# Antibody Fv variants against yeast EGO2

The target was protein EGO2 from *Saccharomyces cerevisiae*: MEAEKQSDIKGTIAFDTHGNVIESTGVGSQRIEDIGDLSKVTLDAEGFAQVQGDSLLVHLYKRNDITLAVYTSAQ

The starting Fv, with heavy (H:) and light (L:) chains each numbered sequentially: VH: QVQLQESGPGLVKPSETLSLTCTVSGFTVSSYTNHWVRQAPGKGLEWLGVISRRGDTYYNTPFTSRLTISVDTSKNQFSLKLSSVTAADTAVYYCAREHAFYLDHWGQGTLVTVSS VL: EIVLTQSPDFQSVTPKEKVTITCRASQSAEAPLHWYQQKPDQSPKLLIKHTNQLQSGIPSRFSGSGSGTDFTLTINSLEAEDAATYYCQQEYTYPFTFGQGTKLEIK

Structure prediction before any mutation:
Amino acid sequence: MEAEKQSDIKGTIAFDTHGNVIESTGVGSQRIEDIGDLSKVTLDAEGFAQVQGDSLLVHLYKRNDITLAVYTSAQ
Amino acid sequence: QVQLQESGPGLVKPSETLSLTCTVSGFTVSSYTNHWVRQAPGKGLEWLGVISRRGDTYYNTPFTSRLTISVDTSKNQFSLKLSSVTAADTAVYYCAREHAFYLDHWGQGTLVTVSS
Amino acid sequence: EIVLTQSPDFQSVTPKEKVTITCRASQSAEAPLHWYQQKPDQSPKLLIKHTNQLQSGIPSRFSGSGSGTDFTLTINSLEAEDAATYYCQQEYTYPFTFGQGTKLEIK
């Protein structure tokens, strides 16, 4: 059995409050333009949110003025 | 190029304060969130606390009354002080840099022994 | 606090075999999980970030997977140099926590 097919994380973007890219991986490297819209998303009290896109679901996590966007397959 | 190095006394007496410094190179200490992690001999990793790019700190619950993490930007260092130590505080202490919520570079670690 | 429980605690493994290490979180966070490798007398080294993203310089025989509460580190064909202790780490909330570790030895 090949283990690499069990995860659905397709990529990530980490960015600061000014929109500067800290890191990008996978599909996140082709979606840097999403930062503008993602920075406007209202996060819950724990610093989390989800945003449904066309083909991807984006999980947002914010801590210490860094936001991580995690791209997964859309539901 | 990125390096972190712990320094400080290897032997500390019970009830005294353990004081360690992490000297970093290849990056500016205030541009990253930085952590302290320890490992008692033969045991697993224990997260102690963090100092953010703005200087905000968060300490693991068992240490909130005893732990202080601080930064000295002029020396490119961040530091740990743990007061009122006991033998249970004997461990290898690591400093580590956070990148995108994971610890991408670690120091080599320094053993601190608490003994009479 | 999120408790991470790894399985197994210890495993003795023959070279070339597939090894699977699990990490279970005490609550679902839908947040990524990271894996570290620590060889004897060395500091930990980042192995896998964001659940399934291999760190630069790490051999492709390592892979990660999982979501919710259940995460897996896989070594597809074990090499002798993989004898080490492996730790998972959650970053969903402070305090950061590590699993208790899984020690792999070579038969």
């Amino acid at each position: 059995m090949e283990a690499e097919k069990q995860s659905d994380i397709k990529g990530t973007i980490a960015f600061d409050t000014h929109g500067n890219v800290i890191e990008s991986t996978g599909v996140g490297s082709q979606r840097i333009e999403d930062i503008g819209d993602l920075s406007k998303v209202t996060l819950d009290a724990e610093g989390f949110a989800q945003v449904q896109g066309d083909s991807l679901l984006v999980h947002l996590y914010k801590r210490n003025d860094i936001t991580l966007a995690v791209y997964t397959s859309a539901q | 190029q990125v390096q972190l190095q712990e320094s400080g006394p290897g032997l500390v007496k019970p009830s005294e304060t353990l004081s360690l410094t992490c000297t970093v190179s290849g990056f500016t200490v205030s541009s990253y969130t930085n952590h302290w992690v320890r490992q008692a001999p033969g045991k697993g990793l224990e997260w102690l606390g963090v100092i953010s790019r703005r200087g905000d700190t968060y300490y693991n619950t068992p240490f909130t009354s005893r732990l202080t993490i601080s930064v000295d930007t002029s020396k490119n260092q961040f530091s740990l002080k743990l007061s009122s130590v006991t033998a249970a505080d004997t461990a290898v202490y690591y400093c580590a840099r956070e990148h995108a919520f994971y610890l991408d570079h670690w120091g080599q670690g320094t053993l601190v022994t608490v003994s009479s | 606090e999120i408790v991470l429980t790894q399985s197994p605690d210890f495993q003795s493994v023959t070279p070339k075999e597939k090894v699977t290490i699990t990490c279970r979180a005490s609550q679902s966070a839908e947040a990524p999980l990271h894996w570290y490798q620590q060889k004897p007398d060395q500091s930990p080294k980042l192995l896998i970030k964001h659940t399934n993203q291999l760190q630069s310089g790490i051999p492709s025989r390592f892979s990660g997977s999982g979501s919710g509460t259940d995460f897996t580190l896989t070594i597809n064909s074990l090499e002798a140099e993989d004898a080490a202790t492996y730790y998972c780490q959650q970053e969903y909330t402070y305090p950061f926590t590590f699993g208790q570790g899984t020690k792999l030895e070579i038969k």

All structures and binding effects here are model predictions, and experiments might show otherwise.

## Design 1: H:H99F/L:E30S/L:N52I

In the starting design, H:His99 rested against target Ile22 and Glu23. The L:Glu30 backbone hydrogen-bonded to target Tyr61, and L:Asn52 to the backbone of target Ile9. With these mutations in place, predicted binding stayed about level, and the start remained the current lead.

H:Phe99 kept the same neighbours, L:Ser30 kept the backbone bond, and L:Ile52 traded its hydrogen bond for contact with target Thr25. The pose shifted, and gains and losses may have cancelled.

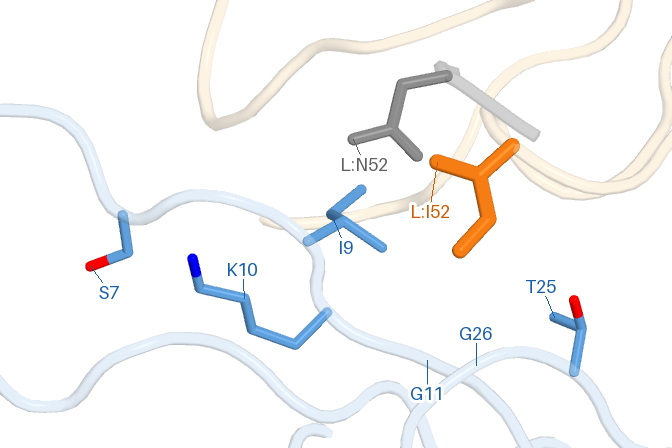
L:N52I near target Ile9 and Thr25, with the old side chain gray, the new one orange and target residues blue. Each close-up shows one of several predicted models, with close polar atoms joined by dashes; only those that persist from model to model count as bonds in the text.

## Design 2: H:F101K/L:Q53L/L:Y94Q/L:F96D

H:Phe101 sat among target Tyr61, Arg63, Ile66 and Leu68, while L:Tyr94 lay against target Arg63 and hydrogen-bonded to Asn64. L:Gln53 and L:Phe96 only grazed the target. This binder was predicted to underperform the current lead by a wide margin.

It could not be placed reliably. Putting a charged lysine into a largely hydrophobic pocket was a plausible cause, though the other mutations may have contributed.

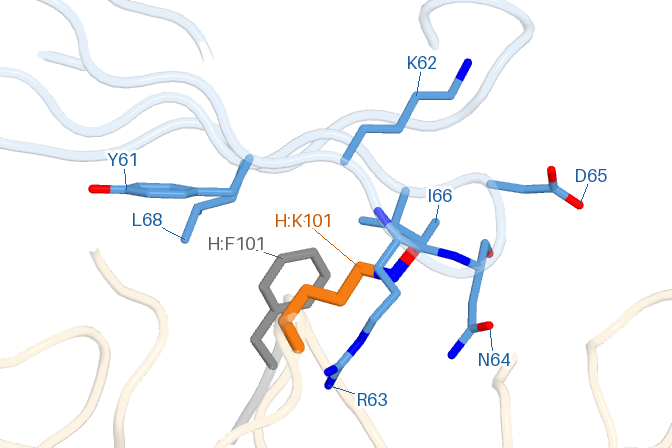
H:F101K with target Tyr61, Arg63, Ile66 and Leu68.

## Design 3: H:F101N/H:Y102R/L:T93D

Here H:Phe101 changed along with H:Tyr102, which leaned on target Glu23 and hydrogen-bonded to it, and L:Thr93, at the edge of target Arg63. The computed call was that binding was sharply down.

No dependable pose emerged. Removing both aromatic rings from CDR-H3 probably cost more packing than an arginine near target Glu23 could repay.

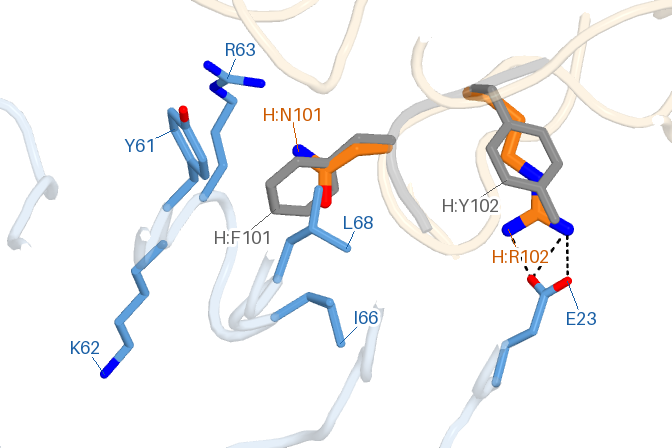
H:F101N/H:Y102R with target Glu23, Tyr61, Arg63 and Leu68.

## Design 4: H:R53I/H:H99E/L:K49R

H:Arg53 touched target Ile66, H:His99 lay on target Ile22 and Glu23, and L:Lys49 formed a salt bridge with that glutamate. The variant was expected to bind less tightly than the current lead.

L:Arg49 preserved the bridge, but H:Ile53 scarcely reached the target and H:Glu99 kept only target Ile22. Nearby CDR-H3 packing thinned too. An acid so close to target Glu23 may have been repelled.

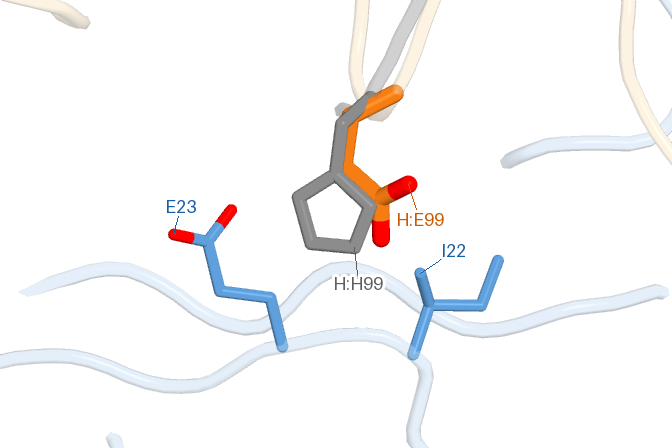
H:H99E beside target Ile22 and Glu23.

## Design 5: H:S52T/H:R53K/H:H99L

H:Ser52 contacted target Asn64, with H:Arg53 on target Ile66 and H:His99 on target Ile22 and Glu23. With these mutations in place, predicted binding rose, and this design became the current lead.

H:Thr52 stayed on target Asn64, H:Lys53 only brushed target Ile66, and H:Leu99 settled against target Ile22. Elsewhere, L:Gln53 gained a hydrogen bond to the target's Ile9 backbone. Leucine is a natural partner for isoleucine, but its share of the gain was not isolated.

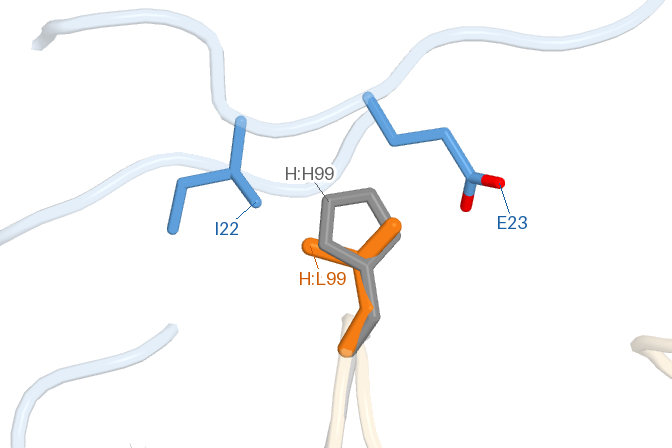
H:H99L beside target Ile22 and Glu23.

## Design 6: H:F101W/H:Y102A/L:E30Y

H:Phe101 now contacted target Arg63, Ile66 and Leu68, H:Tyr102 held target Glu23, and the L:Glu30 backbone bonded to target Tyr61. In the prediction, this binder underperformed the current lead.

H:Trp101 reached further, to target Tyr61 and Lys62, but H:Ala102 made no lasting contact, and L:Tyr30 exchanged the backbone bond for contact with target His59. Losing the tyrosine's hold on target Glu23 may have outweighed anything the larger ring offered.

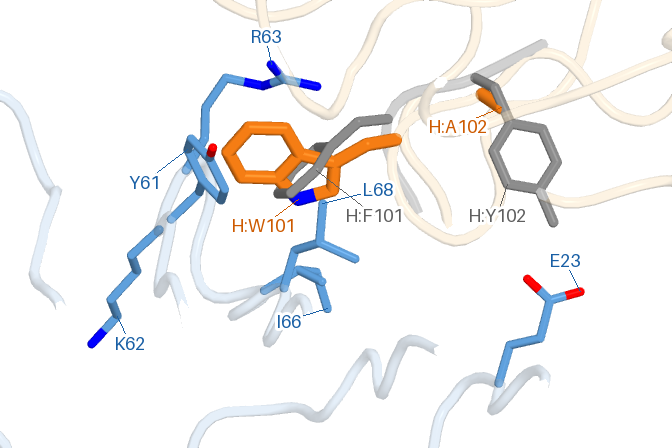
H:F101W/H:Y102A with target Glu23, Tyr61, Lys62 and Leu68.

## Design 7: H:F101D/L:Q53S/L:E91Y

H:Phe101 filled its pocket, L:Gln53 hydrogen-bonded to target Ile9 and Thr25, and L:Glu91 held target Arg63 through a salt bridge and a backbone bond. The modelled verdict was that binding was far down.

The pose was too uncertain to read contacts from. Aspartate is costly to bury, and removing the acid opposite target Arg63 may have compounded the damage.

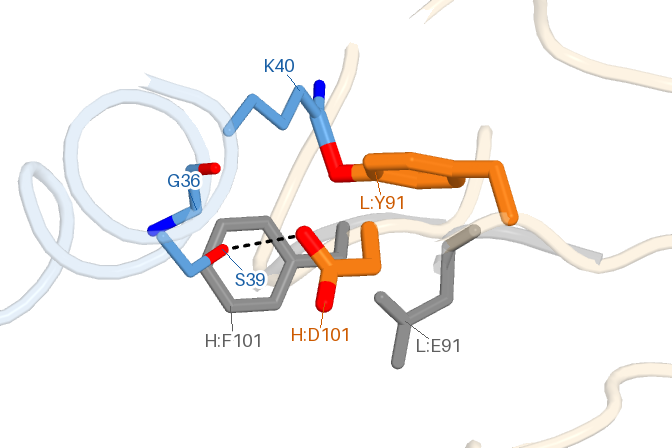
H:F101D/L:E91Y, with the old binder laid onto the new pose, near target Gly36, Ser39 and Lys40.

## Design 8: L:E30G/L:Q53I/L:E91D/L:F96L

L:Glu30 bonded through its backbone to target Tyr61, L:Gln53 bonded to target Ile9 and Thr25, and L:Glu91 and L:Phe96 both met target Arg63. This variant was expected to bind more weakly than the current lead.

L:Gly30 and L:Asp91 preserved the earlier interactions. L:Ile53 touched target Thr25 without hydrogen bonds, and L:Leu96 fell short of target Arg63. These losses may have mattered in this setting, but no single mutation could be blamed.

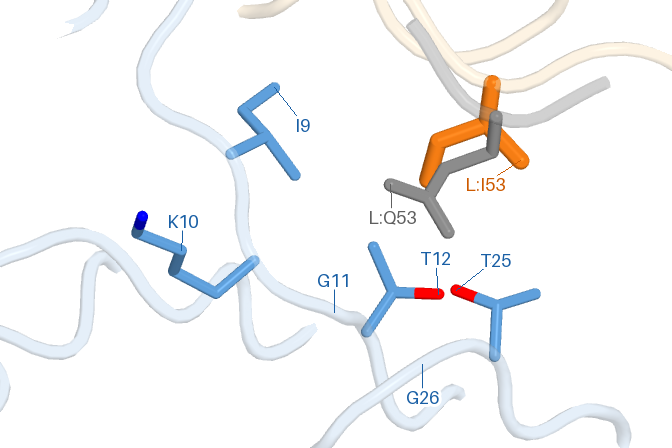
L:Q53I near target Ile9, Thr12 and Thr25.

## Design 9: H:R54H/L:E30R/L:T93R

H:Arg54 formed a salt bridge with target Asp65, L:Glu30 offered only its backbone to target Tyr61, and L:Thr93 skimmed target Arg63. With these mutations in place, computed binding rose, making this the current lead.

H:His54 hydrogen-bonded to target Asp65. L:Arg30 lay on target Phe48 and formed salt bridges with Asp44 and Glu46, and L:Arg93 also paired with target Glu46. Better charge matching at this acidic patch was the likely explanation.

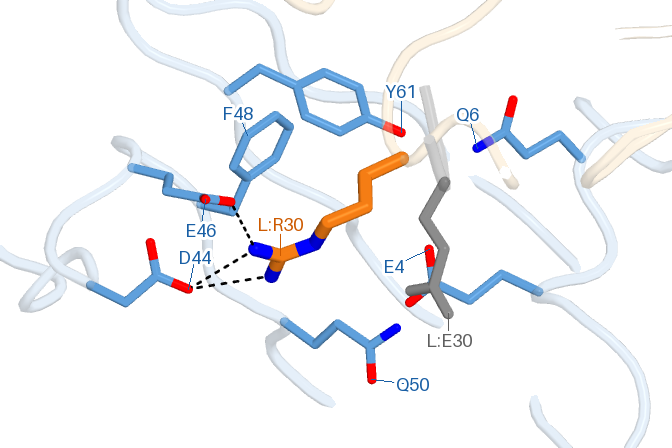
L:E30R with target Asp44, Glu46, Phe48 and Tyr61.

## Design 10: L:R30G/L:P32L/L:Q53I/L:F96L

L:Arg30 engaged the acidic patch, L:Pro32 touched target Ile9 and Leu68, L:Gln53 bonded to target Ile9 and Thr25, and L:Phe96 met target Arg63. The binder was predicted to roughly match the current lead, which was retained.

L:Gly30 lost the salt bridges, L:Ile53 its hydrogen bonds and L:Leu96 its contact, while L:Leu32 found target Tyr61. That packing may have compensated, since design 8 had the same residues at L:30, L:53 and L:96 and scored below its lead, though the two designs differed in other ways too.

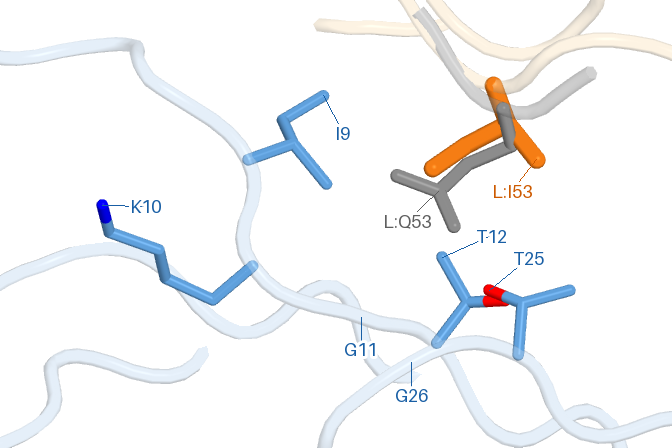
L:Q53I near target Ile9, Gly11 and Thr25.

## Design 11: L:P32L/L:Q53I/L:E91N

L:Pro32 and L:Gln53, both on target Ile9, changed again, now with L:Glu91, the salt-bridge partner of target Arg63. The predicted call was that binding was essentially flat, so the current lead stood.

L:Leu32 again met target Tyr61, and L:Ile53 lay on target Ile9 and Thr25. L:Asn91 held target Arg63 by hydrogen bonds, suggesting that a neutral polar group could serve there. L:Arg30 lost its salt bridges with no evident net cost.

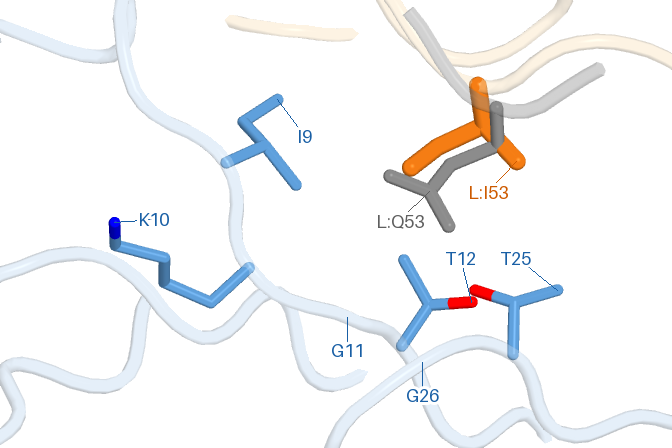
L:Q53I near target Ile9, Thr25 and Gly26.

## Design 12: H:K53T/H:H54V/H:A100M/H:F101G

H:Lys53 touched target Asn64, H:His54 bonded to target Asp65, H:Ala100 grazed target Ala14 and Glu23, and H:Phe101 occupied its pocket. The variant was expected to bind far less tightly than the current lead.

No trustworthy pose was found. Glycine would leave the pocket empty, and every design lacking an aromatic ring at H:101 had fared this badly, although each carried other mutations.

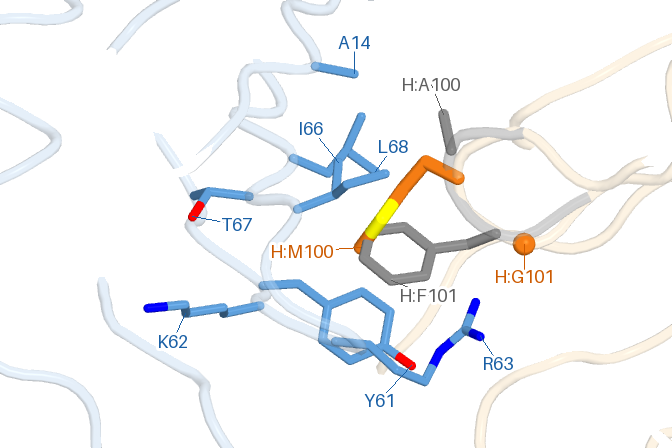
H:A100M/H:F101G with target Ala14, Tyr61, Ile66 and Leu68.

## Design 13: H:K53Q/L:T51M/L:N52K

H:Lys53 rested on target Asn64, L:Thr51 lay at the fringe of target Ser7 and Ile9, and L:Asn52 bonded to the target's Ile9 backbone. With these mutations in place, modelled binding fell below that of the current lead.

H:Gln53 added a bond to the target's Asn64 backbone, and L:Met51 reached target Gln6 and Ile9. However, neither L:Lys52 nor L:Gln53 bonded to the target's Ile9 backbone, a loss that may have outweighed those gains.

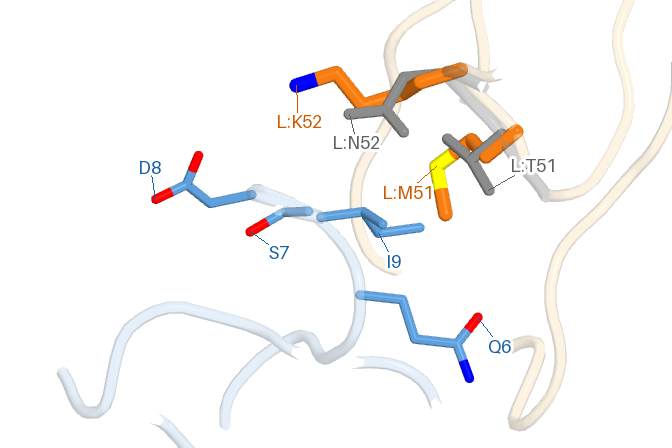
L:T51M/L:N52K along target Gln6, Ser7, Asp8 and Ile9.

## Design 14: H:K53L/L:P32L/L:T51I/L:E91N

H:Lys53 contacted target Asn64, L:Pro32 sat on target Ile9 and Leu68, L:Thr51 hardly reached the target, and L:Glu91 paired with target Arg63. This binder was predicted to outbind the current lead slightly, and replaced it.

H:Leu53 stayed on target Asn64, L:Leu32 met target Tyr61, L:Ile51 covered target Gln6 and Ile9, and L:Asn91 hydrogen-bonded to target Arg63. L:Arg30 gave up its salt bridges and leaned on target Tyr61. Because design 11 shared L:P32L/L:E91N, the small edge plausibly came from L:Ile51, H:Leu53 or keeping L:Gln53.

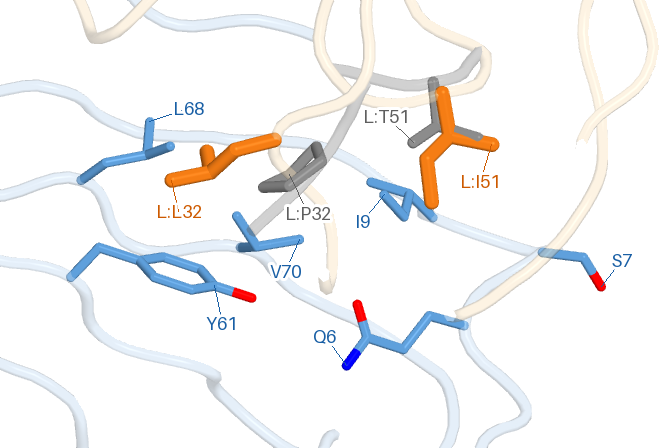
L:P32L/L:T51I with target Gln6, Ile9, Tyr61 and Leu68.

## Design 15: H:Y102K/L:R30E/L:R93D/L:F96D

H:Tyr102 held target Glu23, L:Arg30 lay on target Phe48 and Tyr61, L:Arg93 paired with target Glu46, and L:Phe96 touched target Arg63. The computed call was that binding was down from the current lead.

H:Lys102 formed a salt bridge with target Glu23, as did L:Asp96 with target Arg63, and L:Glu30 bonded to target Tyr61. L:Asp93, however, lost the link to target Glu46. The new ion pairs apparently did not make up for removing aromatic packing and placing acids near an acidic patch.

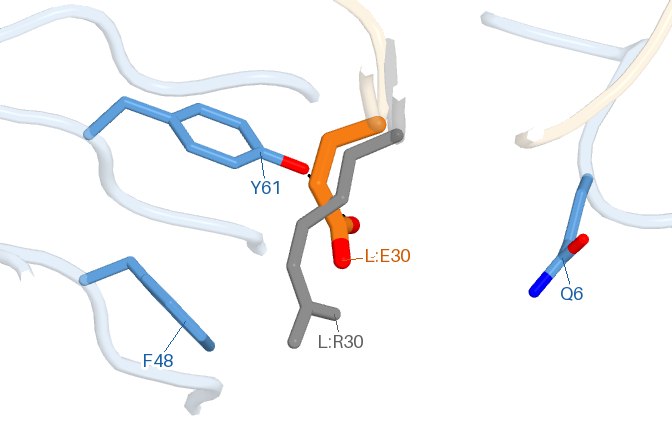
L:R30E with target Gln6, Phe48 and Tyr61.

## The final design and what EGO2 wants

Design 14 ranked best overall, with predicted binding far better than the start. Relative to the start, it carried H:S52T/H:R53L/H:R54H/H:H99L and L:E30R/L:P32L/L:T51I/L:E91N/L:T93R.

Its sequence: VH: QVQLQESGPGLVKPSETLSLTCTVSGFTVSSYTNHWVRQAPGKGLEWLGVITLHGDTYYNTPFTSRLTISVDTSKNQFSLKLSSVTAADTAVYYCARELAFYLDHWGQGTLVTVSS VL: EIVLTQSPDFQSVTPKEKVTITCRASQSARALLHWYQQKPDQSPKLLIKHINQLQSGIPSRFSGSGSGTDFTLTINSLEAEDAATYYCQQNYRYPFTFGQGTKLEIK

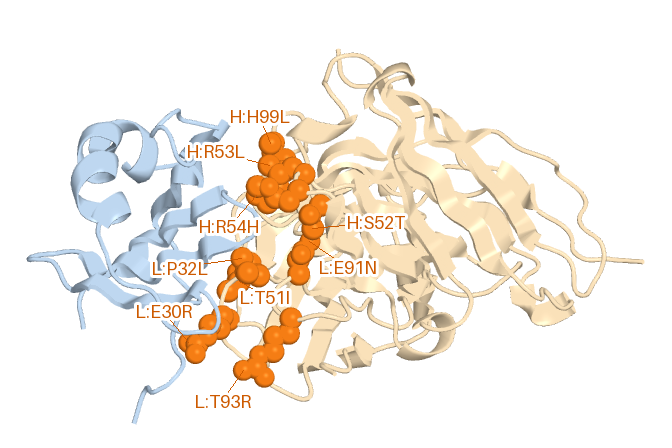
The whole final complex, with the target pale blue, the binder pale orange and side chains that differ from the start as orange spheres.

Since mutations always came in groups, preferences at single positions are inferences. The predictions most consistently favored an aromatic CDR-H3, with H:Phe101 among target Tyr61, Arg63, Ile66 and Leu68, and H:Tyr102 joining L:Lys49 at target Glu23. Around that core, they were compatible with aliphatic packing by H:Leu99 on target Ile22, L:Leu32 on target Tyr61 and L:Ile51 on target Ile9.

At the polar edges, they favored hydrogen bonding from L:Asn52 and L:Gln53 to the target's Ile9 backbone, though isoleucine was sometimes tolerated at either position. Target Arg63 suited glutamate or asparagine at L:91, flanked by L:Tyr94 and L:Phe96, while H:Thr52, H:Leu53 and H:His54 covered target Asn64 and Asp65. Arginines at L:30 and L:93 suited the region around target Glu46, although the L:30 salt bridges appeared dispensable.

The predictions argued against acids near target Glu23 or Glu46, against replacing H:Tyr102, and above all against a charged, small or non-aromatic polar residue at H:101.